# Mutating a nanobody against a Streptomyces HEAT repeat-containing protein

Target, a HEAT repeat-containing protein from Streptomyces: MRRAVLDPDARIRYHARATLYARGHTDLAPRVYRDALAPASVPDATAIGALGGLADPGGACDVPRILDFTAHPKARVRAEAWRALSILDPRELGRRADRLAADPSDKVRRHLPGPRAD

Starting nanobody, numbered sequentially along the chain: QVQLVETGGGLVQAGGSLRLSCATSGFTLSNSRSGWYRQAPGKERELVASITASGIIFYADSVKGRFTISRDNAKNTISLEMNSLKPDDTAVYYCNIETSGRRPKTNWGQGTQVTVSS

The two are predicted to dock like this:
């Protein structure tokens, strides 16, 4: 239930949120994700799940914390943070495109804004 | 004009210590995302330690407990204190800074060599 909404696997997170929504718990998942990201030290798998999951139900209030995780040493955590930012505040991502382009990981760099055809 | 100059590299025996400094000029360091990267021969550049604009600190697992990043806004300096050095820490170390605000800019130094002999 709570652990499933934080799962690093997006399919497991999606099904867990859908179950909570069907039961009328539409605001539980964002609280779980925010609480998981709040500590000063967050396990990598938890950060991946919470950042990946937060992109759907999150909002502008989550952007400062997501920006913190774009500076994480683990590429998978950074990738999830940039993905969440691309959904929740694309202009903020665009302002930081040069740092994103300089990321050593190709999986992170794929979140660069594409040509205008996107 | 924005400038970043790394100093403090050199040759040290395993178990030894070094303190790297990144002197910044041409902008106000406060509220900047600051980071140290390293690149060993034949390897990809990796993020070693970072301080986010909000002051959150991350370390790569390989350096936790041995390295300390710090930021001195009054002196416009970012430092990396490296203790218990291992031969695997041998690399060129780069400081990287992204300013905050409406037009964030990311900047790299030229790097400083750290060589740890066994």
């Amino acid at each position: 239930m709570r652990r499933a909404v934080l799962d690093p696997d997006a399919r497991i997170r999606y099904h867990a949120r859908a179950t909570l929504y069907a039961r009328g718990h539409t605001d539980l998942a964002p609280r779980v994700y925010r609480d998981a990201l709040a500590p000063a030290s967050v396990p990598d798998a938890t950060a991946i799940g919470a950042l990946g999951g937060l992109a759907d139900p999150g909002g502008a209030c989550d952007v400062p914390r997501i920006l913190d995780f774009t500076a994480h040493p683990k590429a998978r955590v950074r990738a999830e943070a940039w993905r969440a930012l691309s959904i929740l505040d694309p202009r903020e991502l665009g302002r930081r495109a040069d740092r994103l382009a300089a990321d050593p990981s190709d999986k992170v760099r794929r979140h660069l804004p594409g040509p205008r055809a996107d | 004009q924005v400038q970043l100059v790394e100093t403090g590299g050199g040759l040290v025996q395993a178990g030894g210590s070094l303190r790297l400094s990144c002197a910044t000029s041409g902008f106000t360091l406060s509220n900047s995302r600051s980071g140290w990267y390293r690149q060993a021969p034949g390897k990809e550049r990796e993020l070693v330690a970072s301080i986010t604009a909000s002051g959150i600190i991350f370390y790569a697992d390989s350096v936790k407990g041995r390295f300390t990043i710090s930021r001195d806004n009054a002196k416009n300096t970012i430092s990396l204190e490296m203790n218990s050095l291992k031969p695997d820490d041998t690399a060129v170390y780069y400081c990287n800074i992204e300013t905050s605000g409406r037009r964030p800019k990311t900047n790299w130094g030229q790097g400083t060599q750290v060589t740890v002999s066994s």

Every structure and every effect on binding reported here came from computation, not from experiment.

## Step 1: P104T

The binder's P104, in CDR3, packed against the target's helical R95 and R96. With threonine there, the binder was predicted to bind far more weakly than the parent sequence. T104 hydrogen-bonded to the backbone of target R95, but the salt bridge from binder E98 to target R96 disappeared. Proline's rigidity may have held the loop in a shape that supported that bridge.

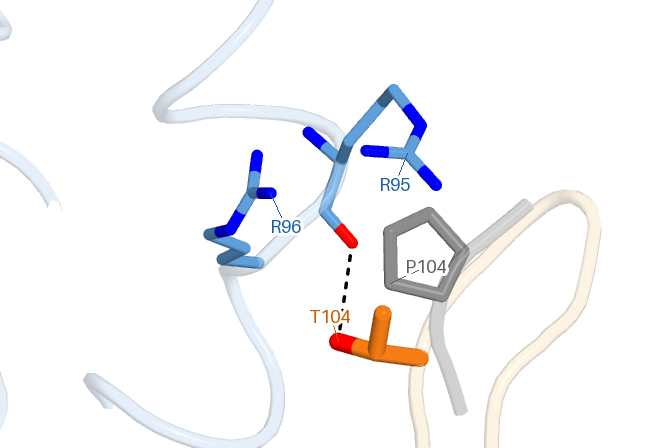
P104T beside target R95 and R96, with the old side chain gray, the new one orange and target residues blue. These views use one predicted model apiece and draw its polar contacts as dashes; a bond that most other predictions lack is treated as absent in the text.

## Step 2: S54Y

Binder S54, in CDR2, hydrogen-bonded to the target's helical D68. Of the two, the parent sequence and the S54Y variant, the parent was by far the better predicted binder. The variant had no reliable pose, so its contacts were unknown. A rigid aromatic ring may have been unable to present a hydrogen-bond donor to D68.

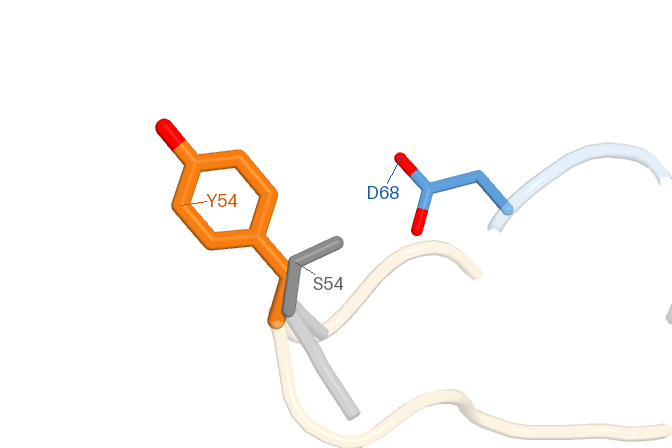
S54Y near target D68, overlaid on the parent's pose.

## Step 3: F58L/N96G/T106I

In CDR2, F58 lay against target D68, F69, A71, H72 and P73, where a helix runs into a loop. In CDR3, N96 had no consistent contact and T106 touched target D98. Relative to the parent sequence, F58L/N96G/T106I made a much poorer binder in the prediction. No placement was trustworthy. Losing the broad aromatic surface was a plausible cause, though the mutations were not separated.

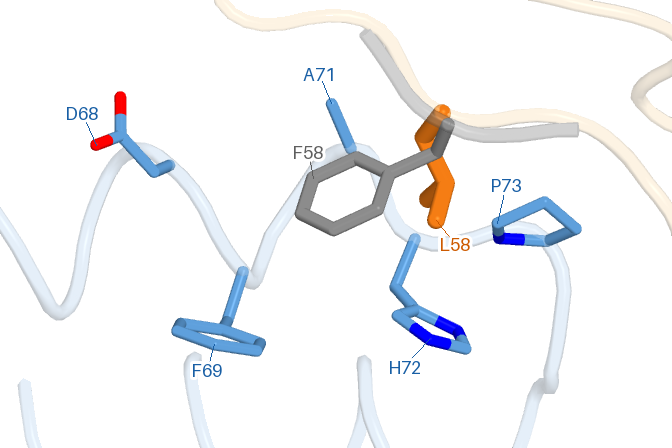
F58L with target D68, F69, A71, H72 and P73, superposed on the parent's pose.

## Step 4: I56L

The CDR2 residue I56 rested on target D68. The modelled interaction of the I56L variant kept about the strength of the parent sequence. Leucine touched target A40 and R65 as well as D68, without evident benefit, suggesting that either aliphatic shape sufficed. I56 was retained.

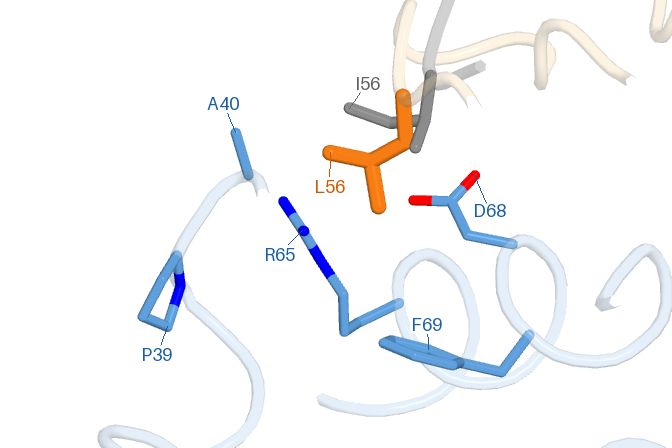
I56L among target A40, R65 and D68.

## Step 5: S54R/F58W/S100G

Binder S54 hydrogen-bonded to target D68, F58 covered the target patch from D68 to P73, and S100 in CDR3 had no steady partner. For the S54R/F58W/S100G variant, the predicted strength of binding grew, and it became the parent sequence.

R54 formed a salt bridge with target D68 and packed on P64, although it lay near the like-charged R65. W58 kept the phenylalanine's contacts and added a hydrogen bond to the D68 backbone, which an indole NH can donate and a phenyl ring cannot. G100 still had no steady contact. Both CDR2 changes looked helpful, but no mutation could be credited individually.

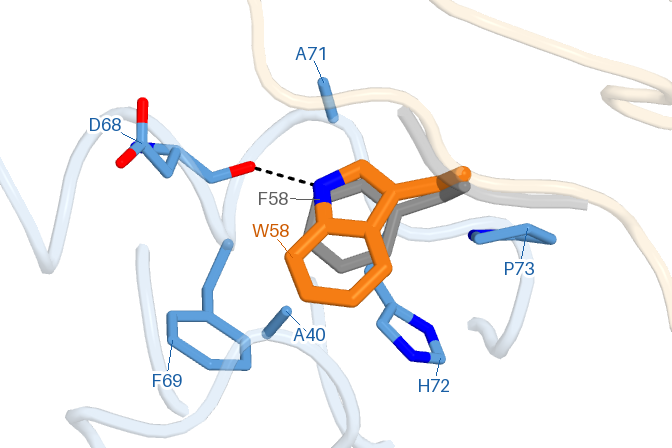
F58W against target D68, F69, A71, H72 and P73.

## Step 6: E98D

Binder E98, in CDR3, packed against and formed salt bridges with the target's helical R96 and R99. When E98D was introduced, the computed complex was far weaker, and the parent was kept. The variant could not be placed confidently. Aspartate has the same charge but is one methylene shorter, so reach probably mattered.

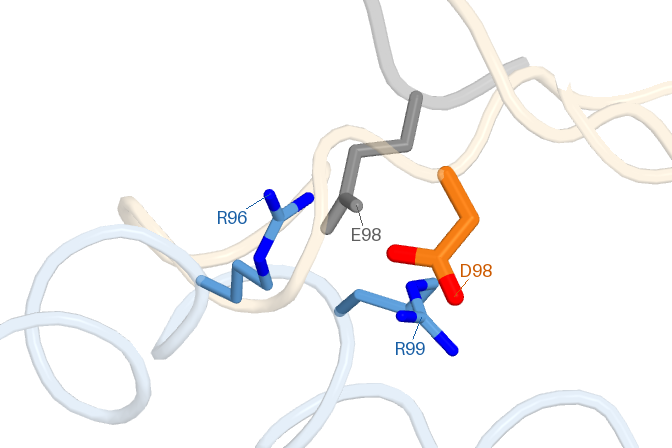
E98D near target R96 and R99, overlaid on the parent's pose.

## Step 7: S50D/R54F/Y59P

In CDR2, S50 hydrogen-bonded to the backbone of target A71, R54 paired with target D68, and Y59 only grazed target P73. The S50D/R54F/Y59P binder was predicted to bind much more weakly than the parent sequence. Its pose was uncertain, and each change offered an explanation: aspartate lacks serine's donor, phenylalanine cannot form a salt bridge, and proline can distort a strand.

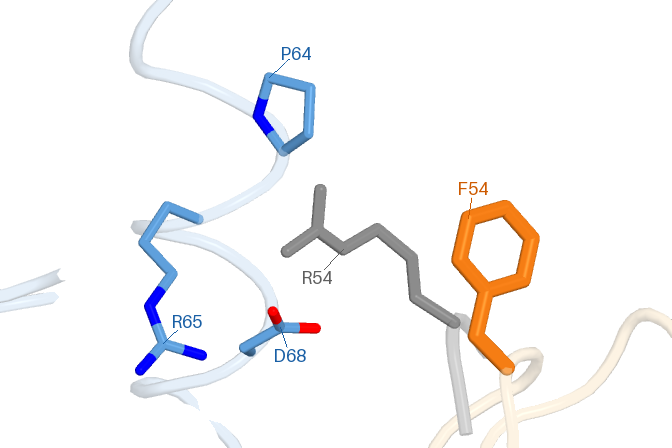
R54F with target P64, R65 and D68, laid onto the parent's pose.

## Step 8: L29I

Binder L29, in CDR1, had no persistent contact with the target. Between the parent sequence and the L29I variant, neither was clearly the better predicted binder. I29 likewise stayed out of contact, as might be expected of a conservative swap away from the interface. L29 was kept.

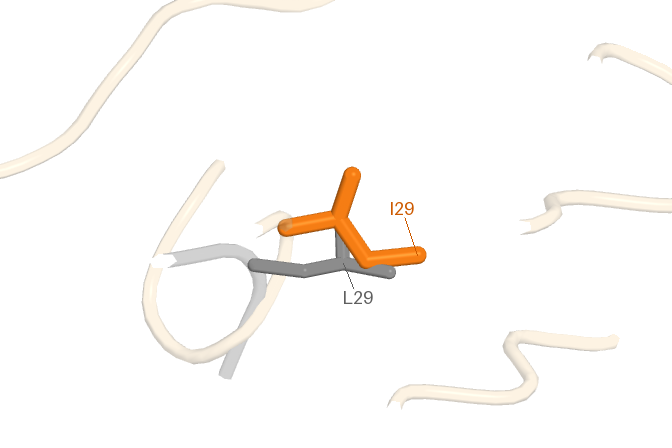
L29I, with no target residue close enough to draw.

## Step 9: R33V/R54K/E98P

In CDR1, R33 touched target A71 and R99, bringing two positive charges close together. Binder R54 paired with target D68, and binder E98 with target R96 and R99. Against the parent sequence, R33V/R54K/E98P gave a far poorer modelled binder. No dependable pose emerged. Proline removed the carboxylate at 98 and constrained CDR3, which could have masked any effect of the other mutations.

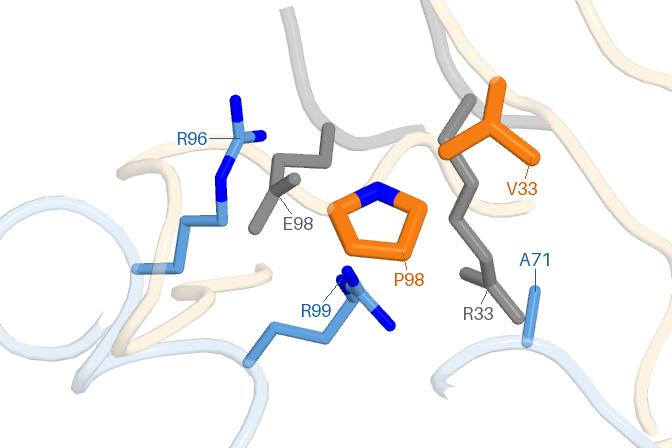
R33V and E98P near target A71, R96 and R99, superposed on the parent's pose.

## Step 10: T52N/E98Y/P104S

In CDR2, T52 packed on and hydrogen-bonded to target D68, while binder E98 and P104 engaged the target's arginines at 95, 96 and 99. The predicted interaction of the T52N/E98Y/P104S variant lost a great deal of strength against the parent sequence. Its contacts could not be assigned. Changing E98 or P104 alone had already been costly, so this step said little about asparagine at 52.

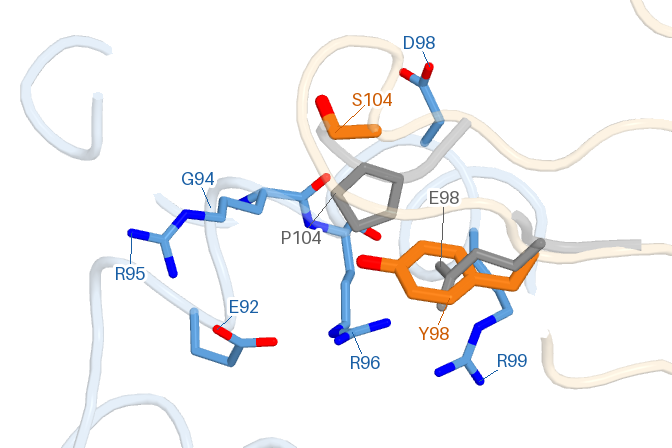
E98Y and P104S near target R95, R96 and R99, overlaid on the parent's pose.

## Step 11: T52E

Binder T52 held target D68 through its hydroxyl and close packing. For the T52E variant, the computed strength of binding shrank sharply from that of the parent sequence. There was no credible pose. Glutamate presumably lost the hydrogen bond and placed a longer, negative side chain beside the target's aspartate.

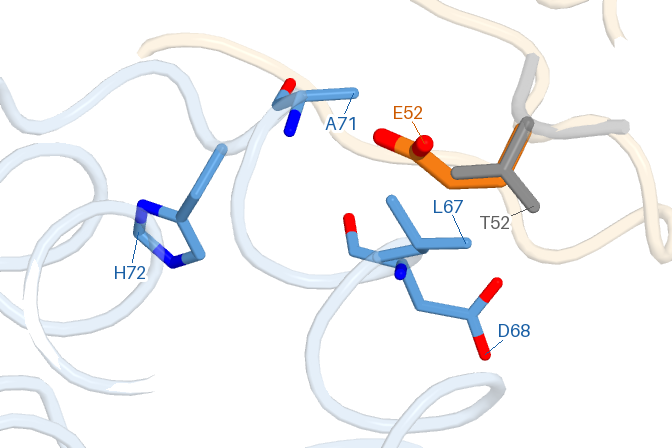
T52E beside target D68 and A71, laid onto the parent's pose.

## Step 12: T52P/R54S/W58M

Binder T52, R54 and W58 all made polar contacts with target D68, and W58 also covered the neighboring patch. With T52P/R54S/W58M introduced, the predicted complex was much weaker than the parent's. The placement was unreliable. Serine at 54 had been tolerated in the starting design, so suspicion fell more on the lost hydroxyl at 52 and ring at 58.

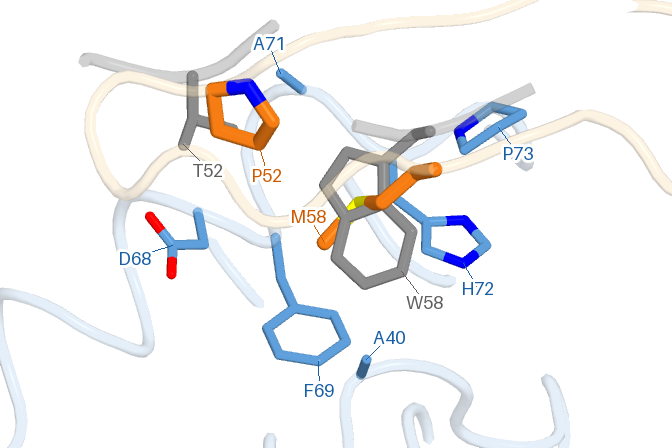
W58M and T52P with target D68, F69, A71, H72 and P73.

## Step 13: R33K/I56G/N96L

Binder R33 touched target A71 and R99, I56 rested on target D68, and binder N96 had no regular partner. The R33K/I56G/N96L binder was expected to bind far more weakly than the parent sequence. It had no well-defined pose. Glycine would have removed the packing at 56 and loosened CDR2, but the other mutations may also have contributed.

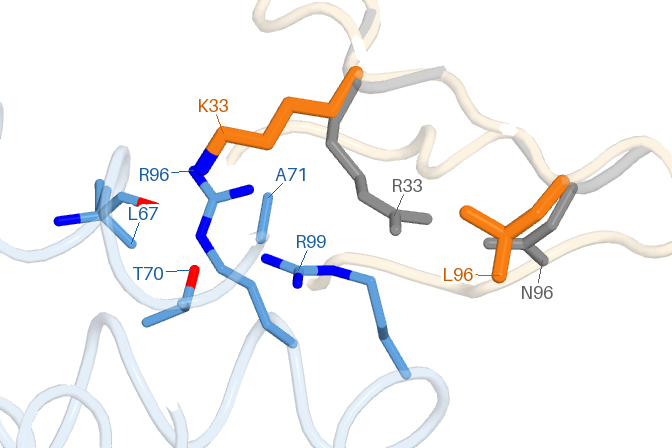
R33K and N96L near target A71, R96 and R99, superposed on the parent's pose.

## Step 14: I56T/W58N/E98D

Binder I56 and W58 lay against the target's D68 region, and binder E98 bridged target R96 and R99. Of the parent sequence and the I56T/W58N/E98D variant, the parent was the better computed binder by a wide margin. The variant's position was unresolved. E98D had caused a large drop alone, so the cost of the smaller, polar CDR2 residues remained unknown.

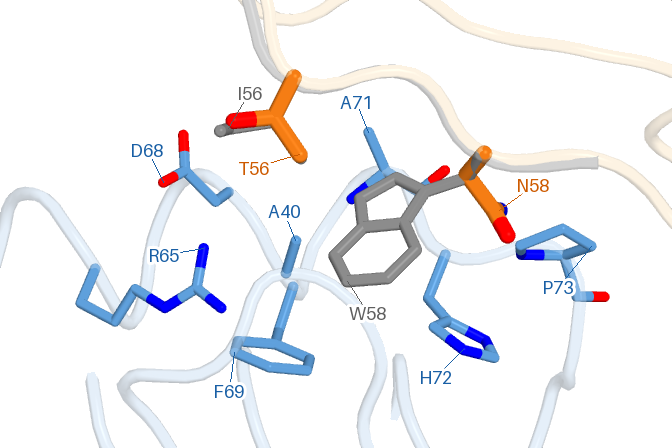
W58N and I56T near target D68, F69 and P73, overlaid on the parent's pose.

## Step 15: T52R

The hydroxyl of binder T52 was bonded to target D68. Relative to the parent sequence, T52R made the nanobody a much poorer predicted binder. No pose could be trusted, even though arginine's charge complemented D68. Together with T52E, this suggested that the position needed a compact side chain and rejected long ones of either charge.

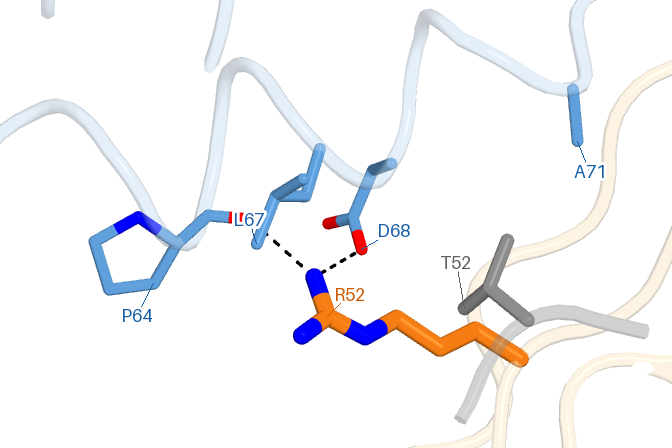
T52R among target P64, L67, D68 and A71.

## Step 16: N96S/P104L/T106D

Binder N96 lacked a stable contact, and binder P104 packed on target R95 and R96. In this parent, T106 touched target D98 and R99 and hydrogen-bonded to the R99 backbone. The modelled interaction of the N96S/P104L/T106D variant lost much of the parent's strength. With no firm pose, the cause could only be inferred: the proline was gone again, and D106 may have repelled target D98.

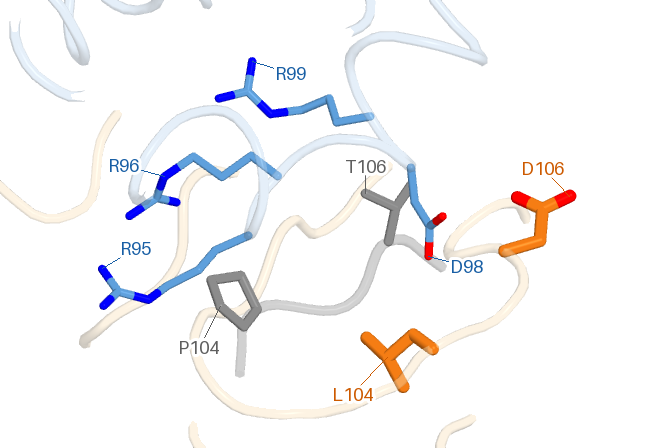
T106D and P104L near target R95, R96, D98 and R99, laid onto the parent's pose.

## Step 17: R33I

Binder R33 packed against target A71 and R99, close to the latter's positive charge. For the R33I variant, the predicted strength of binding grew, and it became the parent sequence. I33 still packed on R99, although its contact with A71 and the packing of binder W58 on target D68 were lost. Relief of charge repulsion probably outweighed those losses. Valine had also removed the charge in step 9, but alongside E98P and R54K.

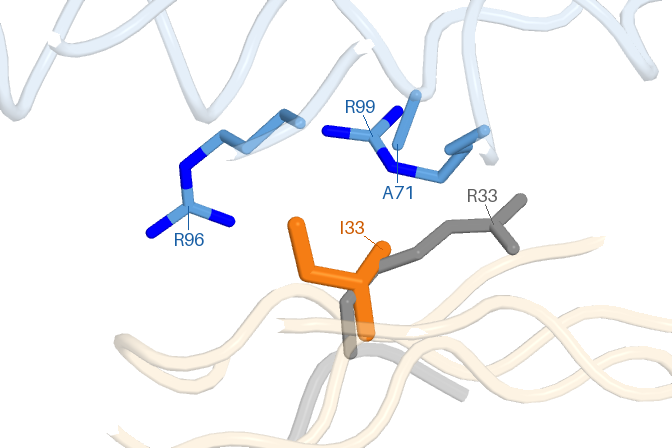
R33I beside target A71, R96 and R99.

## Step 18: I33L/S50D/T52I

Binder I33 lay on target R99, S50 hydrogen-bonded to the backbone of target A71, and T52 to target D68. When I33L/S50D/T52I was introduced, the predicted complex was far weaker, and the parent sequence stood. The variant had no convincing pose. Losing both CDR2 hydroxyls seemed a likelier cause than the conservative I33L, though none was tested alone.

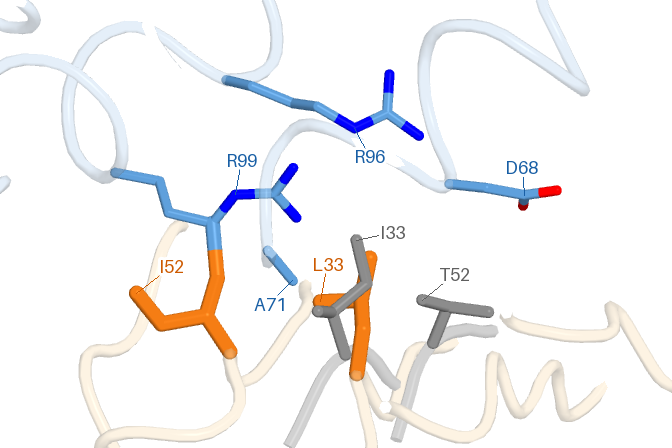
I33L and T52I near target A71, D68, R96 and R99.

## The final design

The best design carried R33I/S54R/F58W/S100G. It was predicted to bind far better than the starting nanobody, with a confidently modelled interface.

Final sequence: QVQLVETGGGLVQAGGSLRLSCATSGFTLSNSISGWYRQAPGKERELVASITARGIIWYADSVKGRFTISRDNAKNTISLEMNSLKPDDTAVYYCNIETGGRRPKTNWGQGTQVTVSS

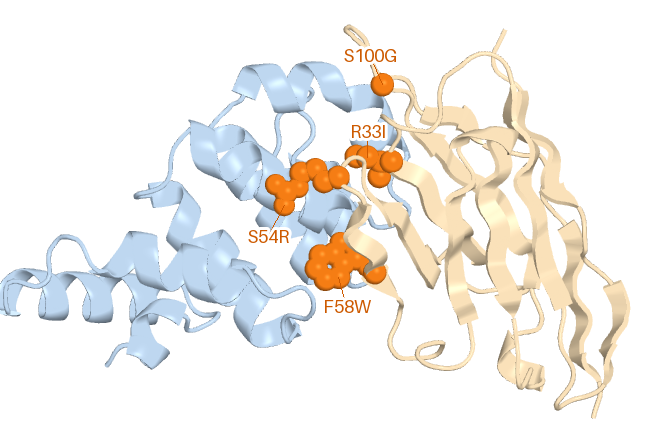
The final complex, with the target pale blue, the binder pale orange and side chains that differ from the start as orange spheres.

## What the target wanted from a binder

The predictions favored a binder that held two patches. Around target D68, CDR2 supplied small hydroxyl residues, with S50 bonding to the A71 backbone and T52 to D68, plus an aliphatic isoleucine or leucine at 56. The best design added R54 to pair with D68 and W58 to cover F69, A71, H72 and P73, though these arrived together with S100G. Framework L47 also packed on target A71 and P73, and Y37 on the target's own P104.

At the arginine-rich patch of target R95, R96 and R99, the predictions favored a full-length glutamate at binder 98, proline at binder 104 and an uncharged isoleucine at 33 in place of arginine. The backbone of binder G101 and R102 hydrogen-bonded to target R95, and T106 packed on target D98 and R99.

The clearest things to avoid, each predicted to be very costly alone, were long charged residues at binder 52, tyrosine at 54, aspartate at 98 and threonine at 104. Aspartate at 50 and non-aromatic residues at 58 appeared only in poorly performing combinations, so the case against them was less certain.